Target, a MerR-like helix-turn-helix DNA binding domain protein: MQSRYTQVADAELLTVGQAAAELGVHGDTIRRWAKAGKIFEIRTPTGHRRFRAPDIAAIKNGDCSDPPGSE

Starting antibody Fv: VH: QVQLQESGGDLVKPGGSLRLSCAASGFTSTYSVMNWVRQAPGKGLEWLSSINDGGSYINYADSVKGRFTISRDNAKNSLYLQMNSLRAEDTAVYYCARIEIYSDVAAGFRYWGQGTLVTVSS VL: QSALTQPPSASGSPGQSVTISCTGTSSDIGYDDDVSWYQQHPGKAPKLMIYEDSHRPSGVPDRFSGSKSGNTASLTVSGLQAEDEADYFCSSTDANLRTVFGGGTKLTVL

This is the structural model for those sequences.
């Protein structure tokens, strides 16, 4: 499995808290969705979680159907 | 068992130089961020520098930028801190600490060495 | 970089609960969900007790809990035991991915 921690995003990156606020959910929900592969998670060079703003916007606007195993 | 072990702490005069090492053993993950953190006697923890496994990310605290250089040798599983232009306020125990980037602990300093003492005195 | 503010000391009797605060700014504690807490006994290296504001690594008892509101994080130690007597440090990462530690709190078990 290839490392993603050095990948440079081509869009604005959101923290867990920012992504959670955009979707109206708790930060633990964002973490759980990322672990399940339902949201693309980027790790900073220090291991912090980040999310691309367009990916979050797509979920907010209903462009992504309810993924299997989503809670 | 996993272990981090610092070495190279010594007594040096102000203006001097010293190189610290940290040997890592037993770790199976290839994706880590290595850190130097120091603690002056009776004081708190101060983060100094970080380096990722490829060396493409390096960062320094303002207090040491330009005087200290972090590096790593992945073939030897070793981390280094070259300290130049040492000052009395650099007197501290120096720890190496490891983040496992893709762990559930995320950016937490999960693993620490036991530290090595650097004393800068006339 | 700026230090996070912790009370220099805290105390409680065996079996009681103690809460240690850690106050920063919107550019560190308030920026991300990444507060960590470290326990340090005299002469020993720090040990990670809490990560990502409120989660415990494997092996840390559930009587240690973390929370955060705004720019203030809290570590609560319930059911105090003698071995909990130690220094406690909070940490966060700022928007530039630099780590910032609190000044530390010496917890005494009476």
């Amino acid at each position: 499995m290839q490392s993603r921690y050095t990948q440079v995003a081509d869009a604005e990156l959101l923290t867990v808290g920012q992504a959670a606020a955009e979707l109206g959910v708790h930060g633990d929900t964002i973490r759980r969705w990322a672990k399940a592969g339902k949201i693309f998670e980027i790790r900073t060079p220090t291991g912090h979680r980040r999310f691309r703003a367009p990916d979050i916007a797509a979920i907010k606007n209903g462009d992504c159907s309810d993924p299997p195993g989503s809670e | 068992q996993v272990q981090l072990q610092e070495s190279g702490g010594d007594l040096v005069k102000p203006g001097g130089s010293l190189r610290l090492s940290c040997a890592a053993s037993g770790f199976t993950s290839t994706y880590s961020v290595m850190n130097w953190v120091r603690q002056a006697p009776g004081k708190g923890l101060e983060w100094l520098s970080s380096i990722n496994d490829g060396g493409s990310y390096i960062n320094y605290a303002d207090s040491v930028k330009g005087r200290f250089t972090i590096s790593r040798d992945n073939a030897k599983n070793s981390l280094y801190l070259q300290m130049n232009s040492l000052r009395a306020e650099d007197t501290a125990v120096y720890y190496c600490a490891r983040i496992e980037i893709y762990s559930d602990v995320a950016a937490g300093f999960r693993y620490w060495g036991q530290g090595t003492l650097v004393t800068v005195s006339s | 970089q700026s230090a996070l503010t912790q009370p220099p000391s805290a105390s409680g009797s065996p079996g009681q609960s103690v809460t240690i605060s850690c106050t920063g700014t919107s550019s560190d504690i308030g920026y991300d969900d990444d507060v960590s807490w470290y326990q340090q006994h005299p002469g020993k290296a720090p040990k990670l007790m809490i990560y990502e504001d409120s989660h415990r690594p494997s092996g840390v008892p559930d009587r240690f809990s973390g929370s955060k509101s705004g720019n203030t994080a809290s570590l609560t130690v319930s059911g105090l035991q003698a071995e909990d007597e130690a220094d406690y440090f909070c940490s966060s990462t700022d928007a530039n991915l630099r780590t910032v530690f609190g000044g530390g709190t010496k917890l005494t078990v009476l």

The site spans target helices carrying Asp28, Arg31 and Lys35, a positively charged strand–loop–strand segment from Arg43 to Arg50, Thr15, and the N-terminus around Arg4. Binder residues are marked H: (heavy) or L: (light) and numbered sequentially along each chain; unprefixed residues are the target's. All structures and outcomes here come from a structural model and, though likely, remain unverified by experiment. Each round mutates the parent, the best design so far.

## Round 1

Problem: What does H:Tyr102Arg/L:Tyr31Ala do in CDR-H3 and CDR-L1?

Solution: It is predicted to diminish binding. H:Tyr102 lies against Arg4 and Arg43 and hydrogen-bonds to the Arg4 backbone; arginine makes only a backbone bond to Arg43, and may be unwelcome among positive charges. L:Ala31 loses the tyrosine's contact with Thr15. The pose shifts, and H:Asp104 releases Lys35 and Arg49.

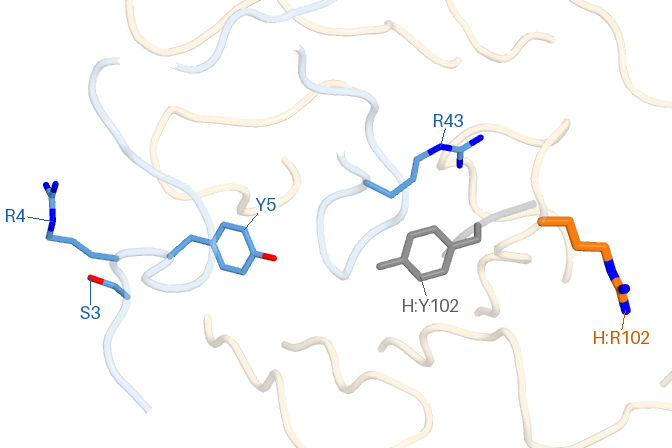
H:Tyr102Arg near Arg4 and Arg43, with the old side chain gray, the new one orange and target residues blue. Here and below, any dashes link polar atoms that lie close in one sampled model; only those that persist from model to model count as bonds in the text.

## Round 2

Problem: How does H:Asp53Gly/L:Asp32Ala fare in CDR-H2 and CDR-L1?

Solution: This variant is expected to be a much weaker binder, and the model cannot place it reliably. L:Asp32 rests on Thr15 and forms a salt bridge with Arg50, which alanine cannot do. That is the likelier cause, since H:Asp53 has no stable contact in the parent.

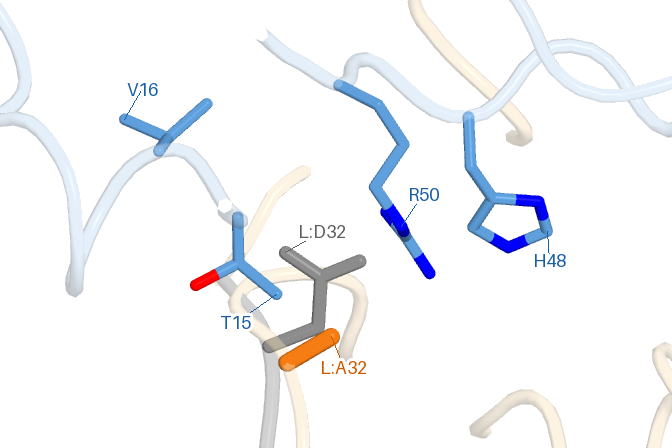
L:Asp32Ala near Thr15 and Arg50.

## Round 3

Problem: What follows from H:Ser103Thr/L:Asp33Glu/L:Glu52Ile, in CDR-H3, CDR-L1 and CDR-L2?

Solution: Binding is predicted to be severely impaired, with no dependable pose. Isoleucine cannot replace the salt bridges from L:Glu52 to Arg31 and Arg49, a plausible cause. The other mutations are conservative but could contribute: H:Ser103 bonds to Arg43 through the backbone, and L:Asp33 grazes Val16, Gly17 and Arg31.

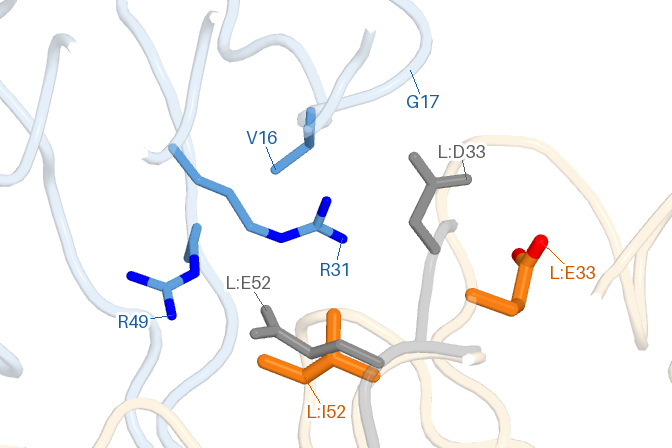
L:Glu52Ile and L:Asp33Glu near Val16, Arg31 and Arg49, with the variant overlaid on the parent's pose.

## Round 4

Problem: What is the effect of H:Tyr57Phe/L:Ser54Asn/L:Thr99Tyr, in CDR-H2, CDR-L2 and CDR-L3?

Solution: It is predicted to boost binding, and the variant becomes the parent. H:Phe57 covers Pro45 and Thr46 as tyrosine does. Where the old residues make no lasting contact, L:Asn54 brushes Asp28, and L:Tyr99 brushes Thr46 and His48. L:Leu97 now settles against Thr46 and His48, and L:His55 against Arg31. A snugger overall fit may explain the gain.

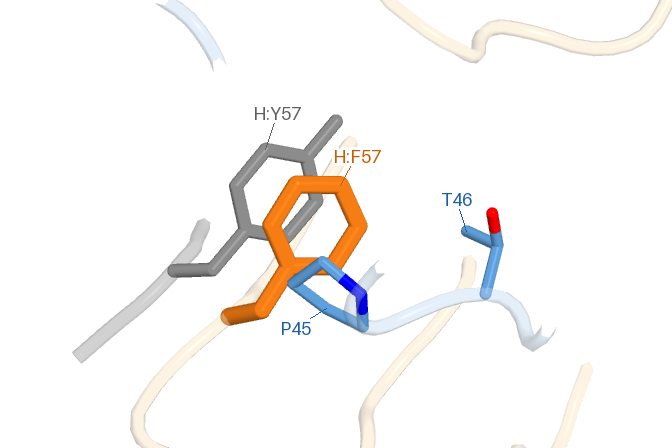
H:Tyr57Phe beside Pro45 and Thr46.

## Round 5

Problem: Where does H:Asn52Tyr/L:Tyr99Gln lead, in CDR-H2 and CDR-L3?

Solution: It is expected to hurt badly, leaving the pose uncertain. The light contacts of H:Asn52 with Pro45, and of L:Tyr99 with Thr46 and His48, hardly explain so large a drop. The bulky new tyrosine may crowd the target.

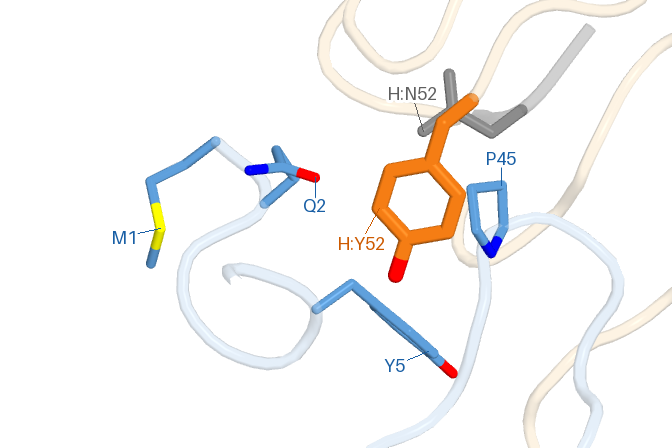
H:Asn52Tyr near Pro45 and the target's Met1, Gln2 and Tyr5.

## Round 6

Problem: What happens with L:Tyr31Gln/L:His55Arg, in CDR-L1 and CDR-L2?

Solution: The pair is predicted to impair binding. L:His55 hydrogen-bonds to Asp28; arginine loses that bond and brings positive charge close to Arg31 and Arg49, probably causing repulsion. L:Gln31 only skims Thr15, where tyrosine packs, and the L:Asp32 bridge to Arg50 disappears.

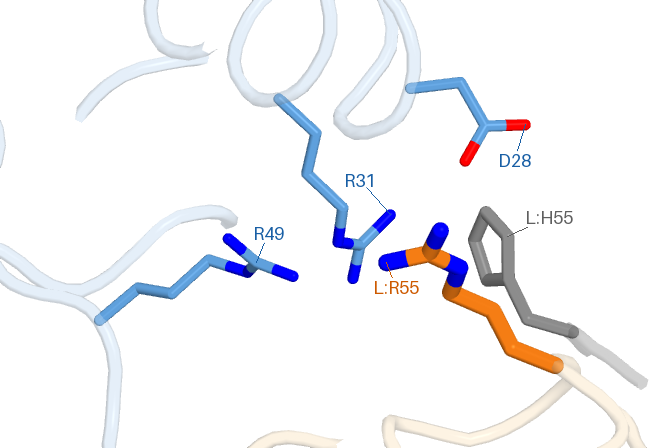
L:His55Arg among Asp28, Arg31 and Arg49.

## Round 7

Problem: How does H:Gly108Ala/L:His55Glu compare, in CDR-H3 and CDR-L2?

Solution: A stronger binder is expected, and both mutations carry forward. L:Glu55 trades the histidine's bond to Asp28 for salt bridges with Arg31 and Lys35, while L:Asn54 gains hydrogen bonds to Asp28 and Arg31. H:Asp104 loses its bridge to Lys35, and L:Glu52 its bridge to Arg31. Alongside round 6, this suggests that the helix prefers an acid opposite it. H:Ala108, like glycine, stays clear of the target, but might stiffen its loop.

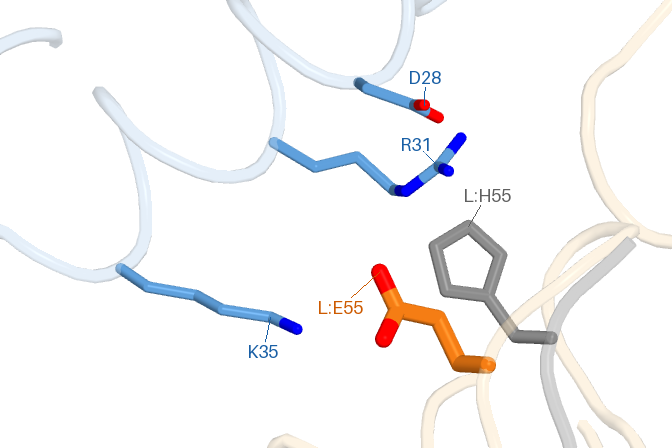
L:His55Glu near Asp28, Arg31 and Lys35.

## Round 8

Problem: What comes of H:Ile101Tyr/L:Asp32Leu/L:Thr93Gln, in CDR-H3, CDR-L1 and CDR-L3?

Solution: Binding is predicted to diminish, so the parent stays. H:Tyr101 keeps the backbone bond to Arg43 and spreads across the Pro45–Gly47 stretch, while L:Gln93 keeps His48 and adds a hydrogen bond to Thr46. However, L:Leu32 abandons Thr15 and Arg50, and L:Tyr31 also leaves Thr15. Losing this anchor seems to outweigh the additions.

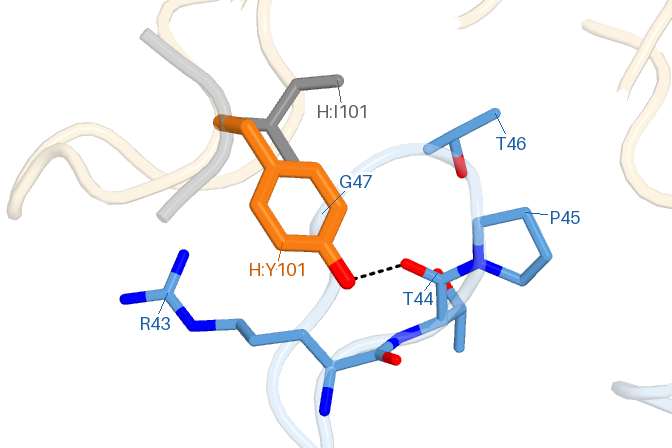
H:Ile101Tyr along the target from Arg43 to Gly47.

## Round 9

Problem: What does H:Arg110Gln/L:Arg98Lys do in the two CDR3 loops?

Solution: Predicted binding is essentially unchanged, and the parent is kept. Neither position engages the target before or after, which probably explains why even removing a positive charge has little effect.

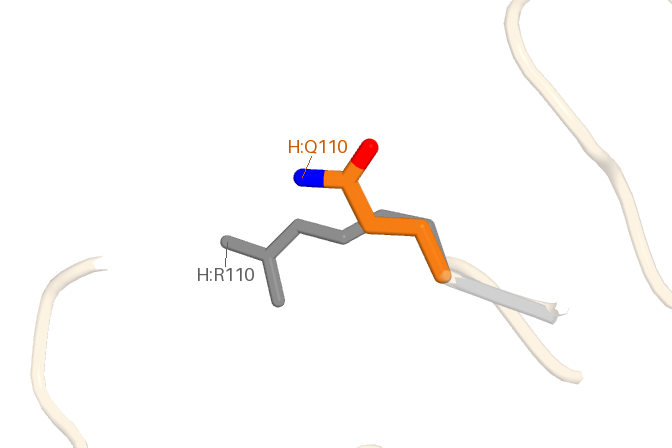
H:Arg110Gln, with no target residue close enough to show.

## Round 10

Problem: How does H:Phe57Tyr/L:Leu97Ser perform in CDR-H2 and CDR-L3?

Solution: It is expected to make little difference and is not adopted. Either ring at H:57 covers Pro45 and Thr46. Serine gives up the leucine's packing on Thr44, Thr46 and His48, and L:Thr93 loses its hydrogen bond to His48. These contacts appear dispensable, unless the restored tyrosine compensates.

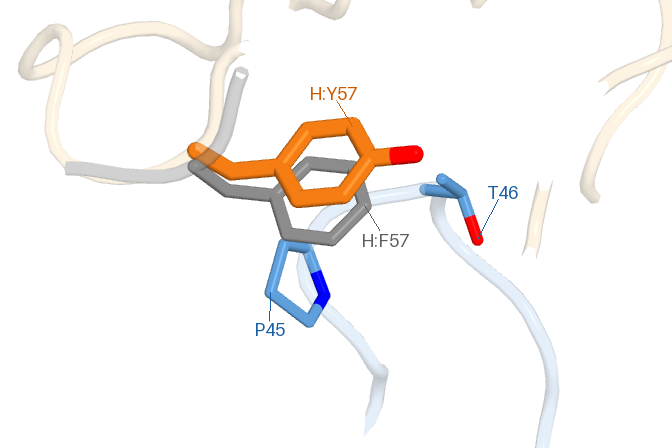
H:Phe57Tyr beside Pro45 and Thr46.

## Round 11

Problem: What results from H:Ile99Gly/L:Asp33Gln, in CDR-H3 and CDR-L1?

Solution: The model predicts a weaker binder. L:Asp33 sits against Val16 and pairs with Arg31, whereas neutral glutamine merely grazes Thr15 and Arg50. L:Asp53 picks up Arg31, but L:Tyr31 and L:Asp32 leave Thr15 and the Arg50 bridge breaks. H:Gly99 loses a faint contact with Thr46 and may loosen its loop.

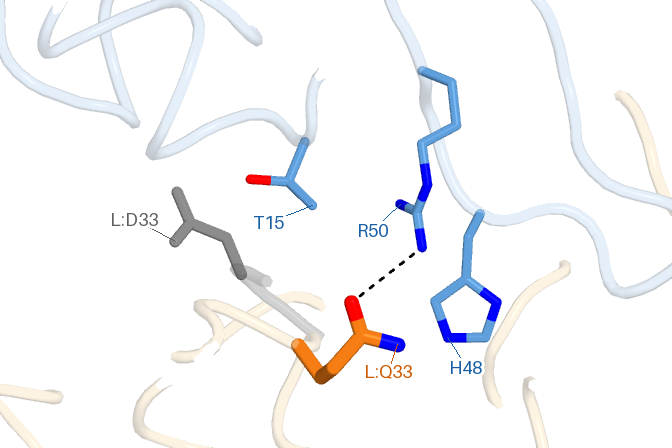
L:Asp33Gln near Thr15, His48 and Arg50, with the parent overlaid on the new pose.

## Round 12

Problem: What does H:Asn52Asp/H:Val105Ile bring to CDR-H2 and CDR-H3?

Solution: It is predicted to improve binding, making this the new parent. The contacts offer little explanation. H:Asp52 keeps the asparagine's light touch on Pro45 and adds one on Arg4, while neither residue at H:105 holds the target. Extra negative charge near Arg4 may help.

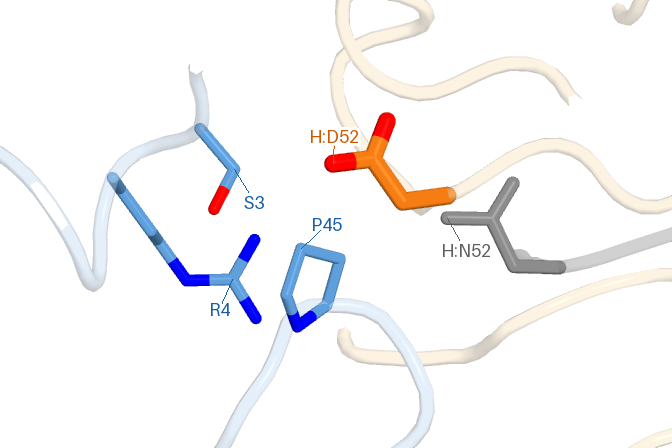
H:Asn52Asp near Ser3, Arg4 and Pro45.

## Round 13

Problem: How does H:Ile101Ala/H:Asp104Ser play out within CDR-H3?

Solution: It is expected to hurt greatly. The backbone bonds from H:Ile101 to Arg43 and from H:Asp104 to Arg49 vanish, as does packing on Lys35. In a shifted pose, H:Ala101 meets Pro45, H:Ser104 grazes Arg43, and H:Val33 and H:Phe57 leave Thr46. The original side chains may hold the loop in position for its backbone bonds.

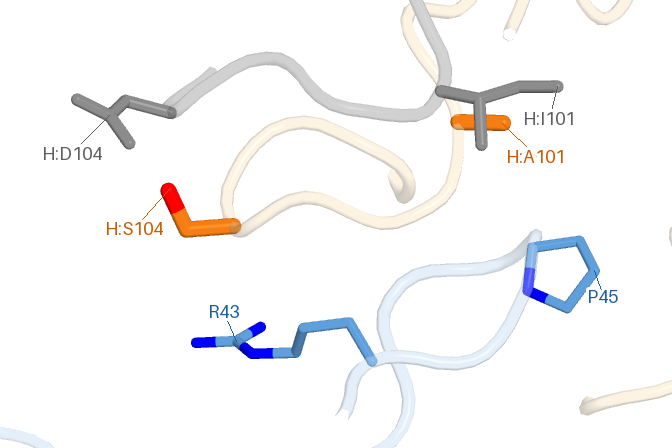
H:Ile101Ala and H:Asp104Ser near Arg43 and Pro45, with the parent overlaid on the new pose.

## Round 14

Problem: What about H:Ile99Phe/L:Tyr51Trp, in CDR-H3 and the light-chain framework?

Solution: The predicted effect is diminished binding. H:Phe99 presses on Thr46, which isoleucine only brushes, and L:Trp51 loses the tyrosine's slight contact with Lys35. H:Ser103 and H:Asp104 lose their backbone bonds to Arg43 and Arg49, suggesting that added bulk displaces CDR-H3.

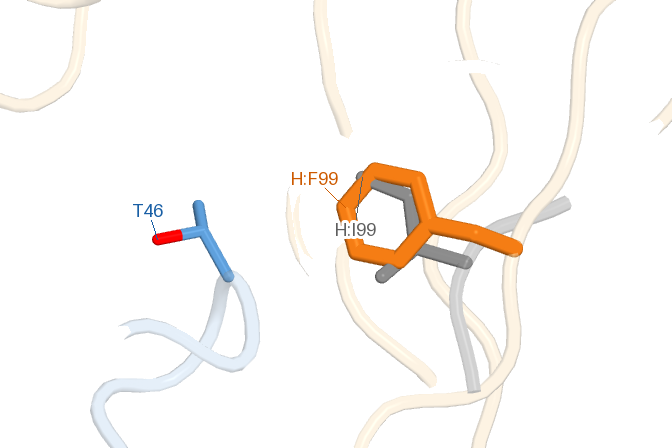
H:Ile99Phe beside Thr46.

## Round 15

Problem: What is the outcome of H:Ser103Arg/L:Leu97Phe, in the two CDR3 loops?

Solution: It is predicted to impair binding sharply. H:Arg103 keeps the backbone bond to Arg43, and L:Phe97 keeps Thr44 and Thr46 but loses His48. That loss is a poor explanation, since round 10 tolerates it. Positive charge near Arg43, or the size of either new side chain, is more plausible.

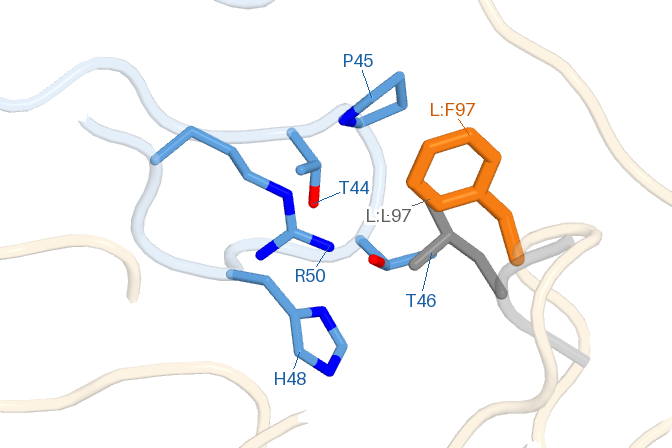
L:Leu97Phe near Thr44, Thr46 and His48.

## What the target wants

The best design comes from round 12 and carries H:Asn52Asp/H:Tyr57Phe/H:Val105Ile/H:Gly108Ala/L:Ser54Asn/L:His55Glu/L:Thr99Tyr. It is expected to be a much stronger binder than the start, with moderate confidence in its modelled interface.

Final sequence: VH: QVQLQESGGDLVKPGGSLRLSCAASGFTSTYSVMNWVRQAPGKGLEWLSSIDDGGSFINYADSVKGRFTISRDNAKNSLYLQMNSLRAEDTAVYYCARIEIYSDIAAAFRYWGQGTLVTVSS VL: QSALTQPPSASGSPGQSVTISCTGTSSDIGYDDDVSWYQQHPGKAPKLMIYEDNERPSGVPDRFSGSKSGNTASLTVSGLQAEDEADYFCSSTDANLRYVFGGGTKLTVL

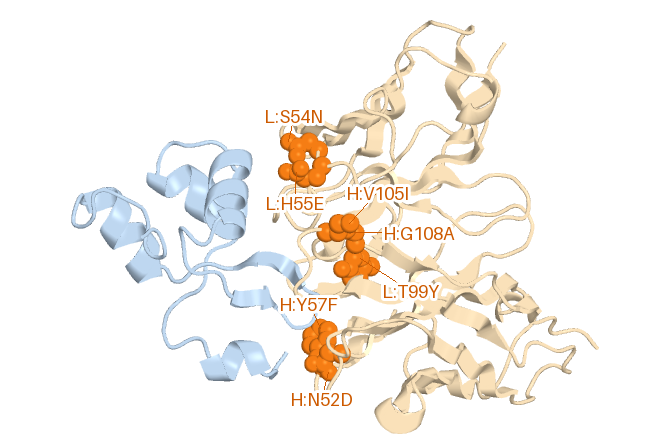
The final complex, with the target pale blue, the binder pale orange and the mutated side chains as orange spheres.

The predictions favor acids facing the target's arginines: L:Asp32 at Arg50, L:Glu52 at Arg49, L:Glu55 at Arg31, and H:Asp53, which bridges to Arg4 in the final model. Polar L:Asn54 bonds to Asp28 and Arg31, while L:Asp34 and L:Thr93 bond to His48. They also favor keeping CDR-H3 from H:Ile101 to H:Asp104, which forms backbone bonds with Arg43 and Arg49, along with aromatic rings at H:102 on Arg43, H:57 on Pro45 and Thr46, and L:31 on Thr15.

Because the mutations come in groups, individual effects remain inferences. Still, the predictions argue against adding arginine at this positive surface, removing acids from CDR-L1 or CDR-L2, placing large rings at H:52 or H:99, and gaining contacts at the cost of the Arg50 salt bridge or the CDR-H3 backbone bonds.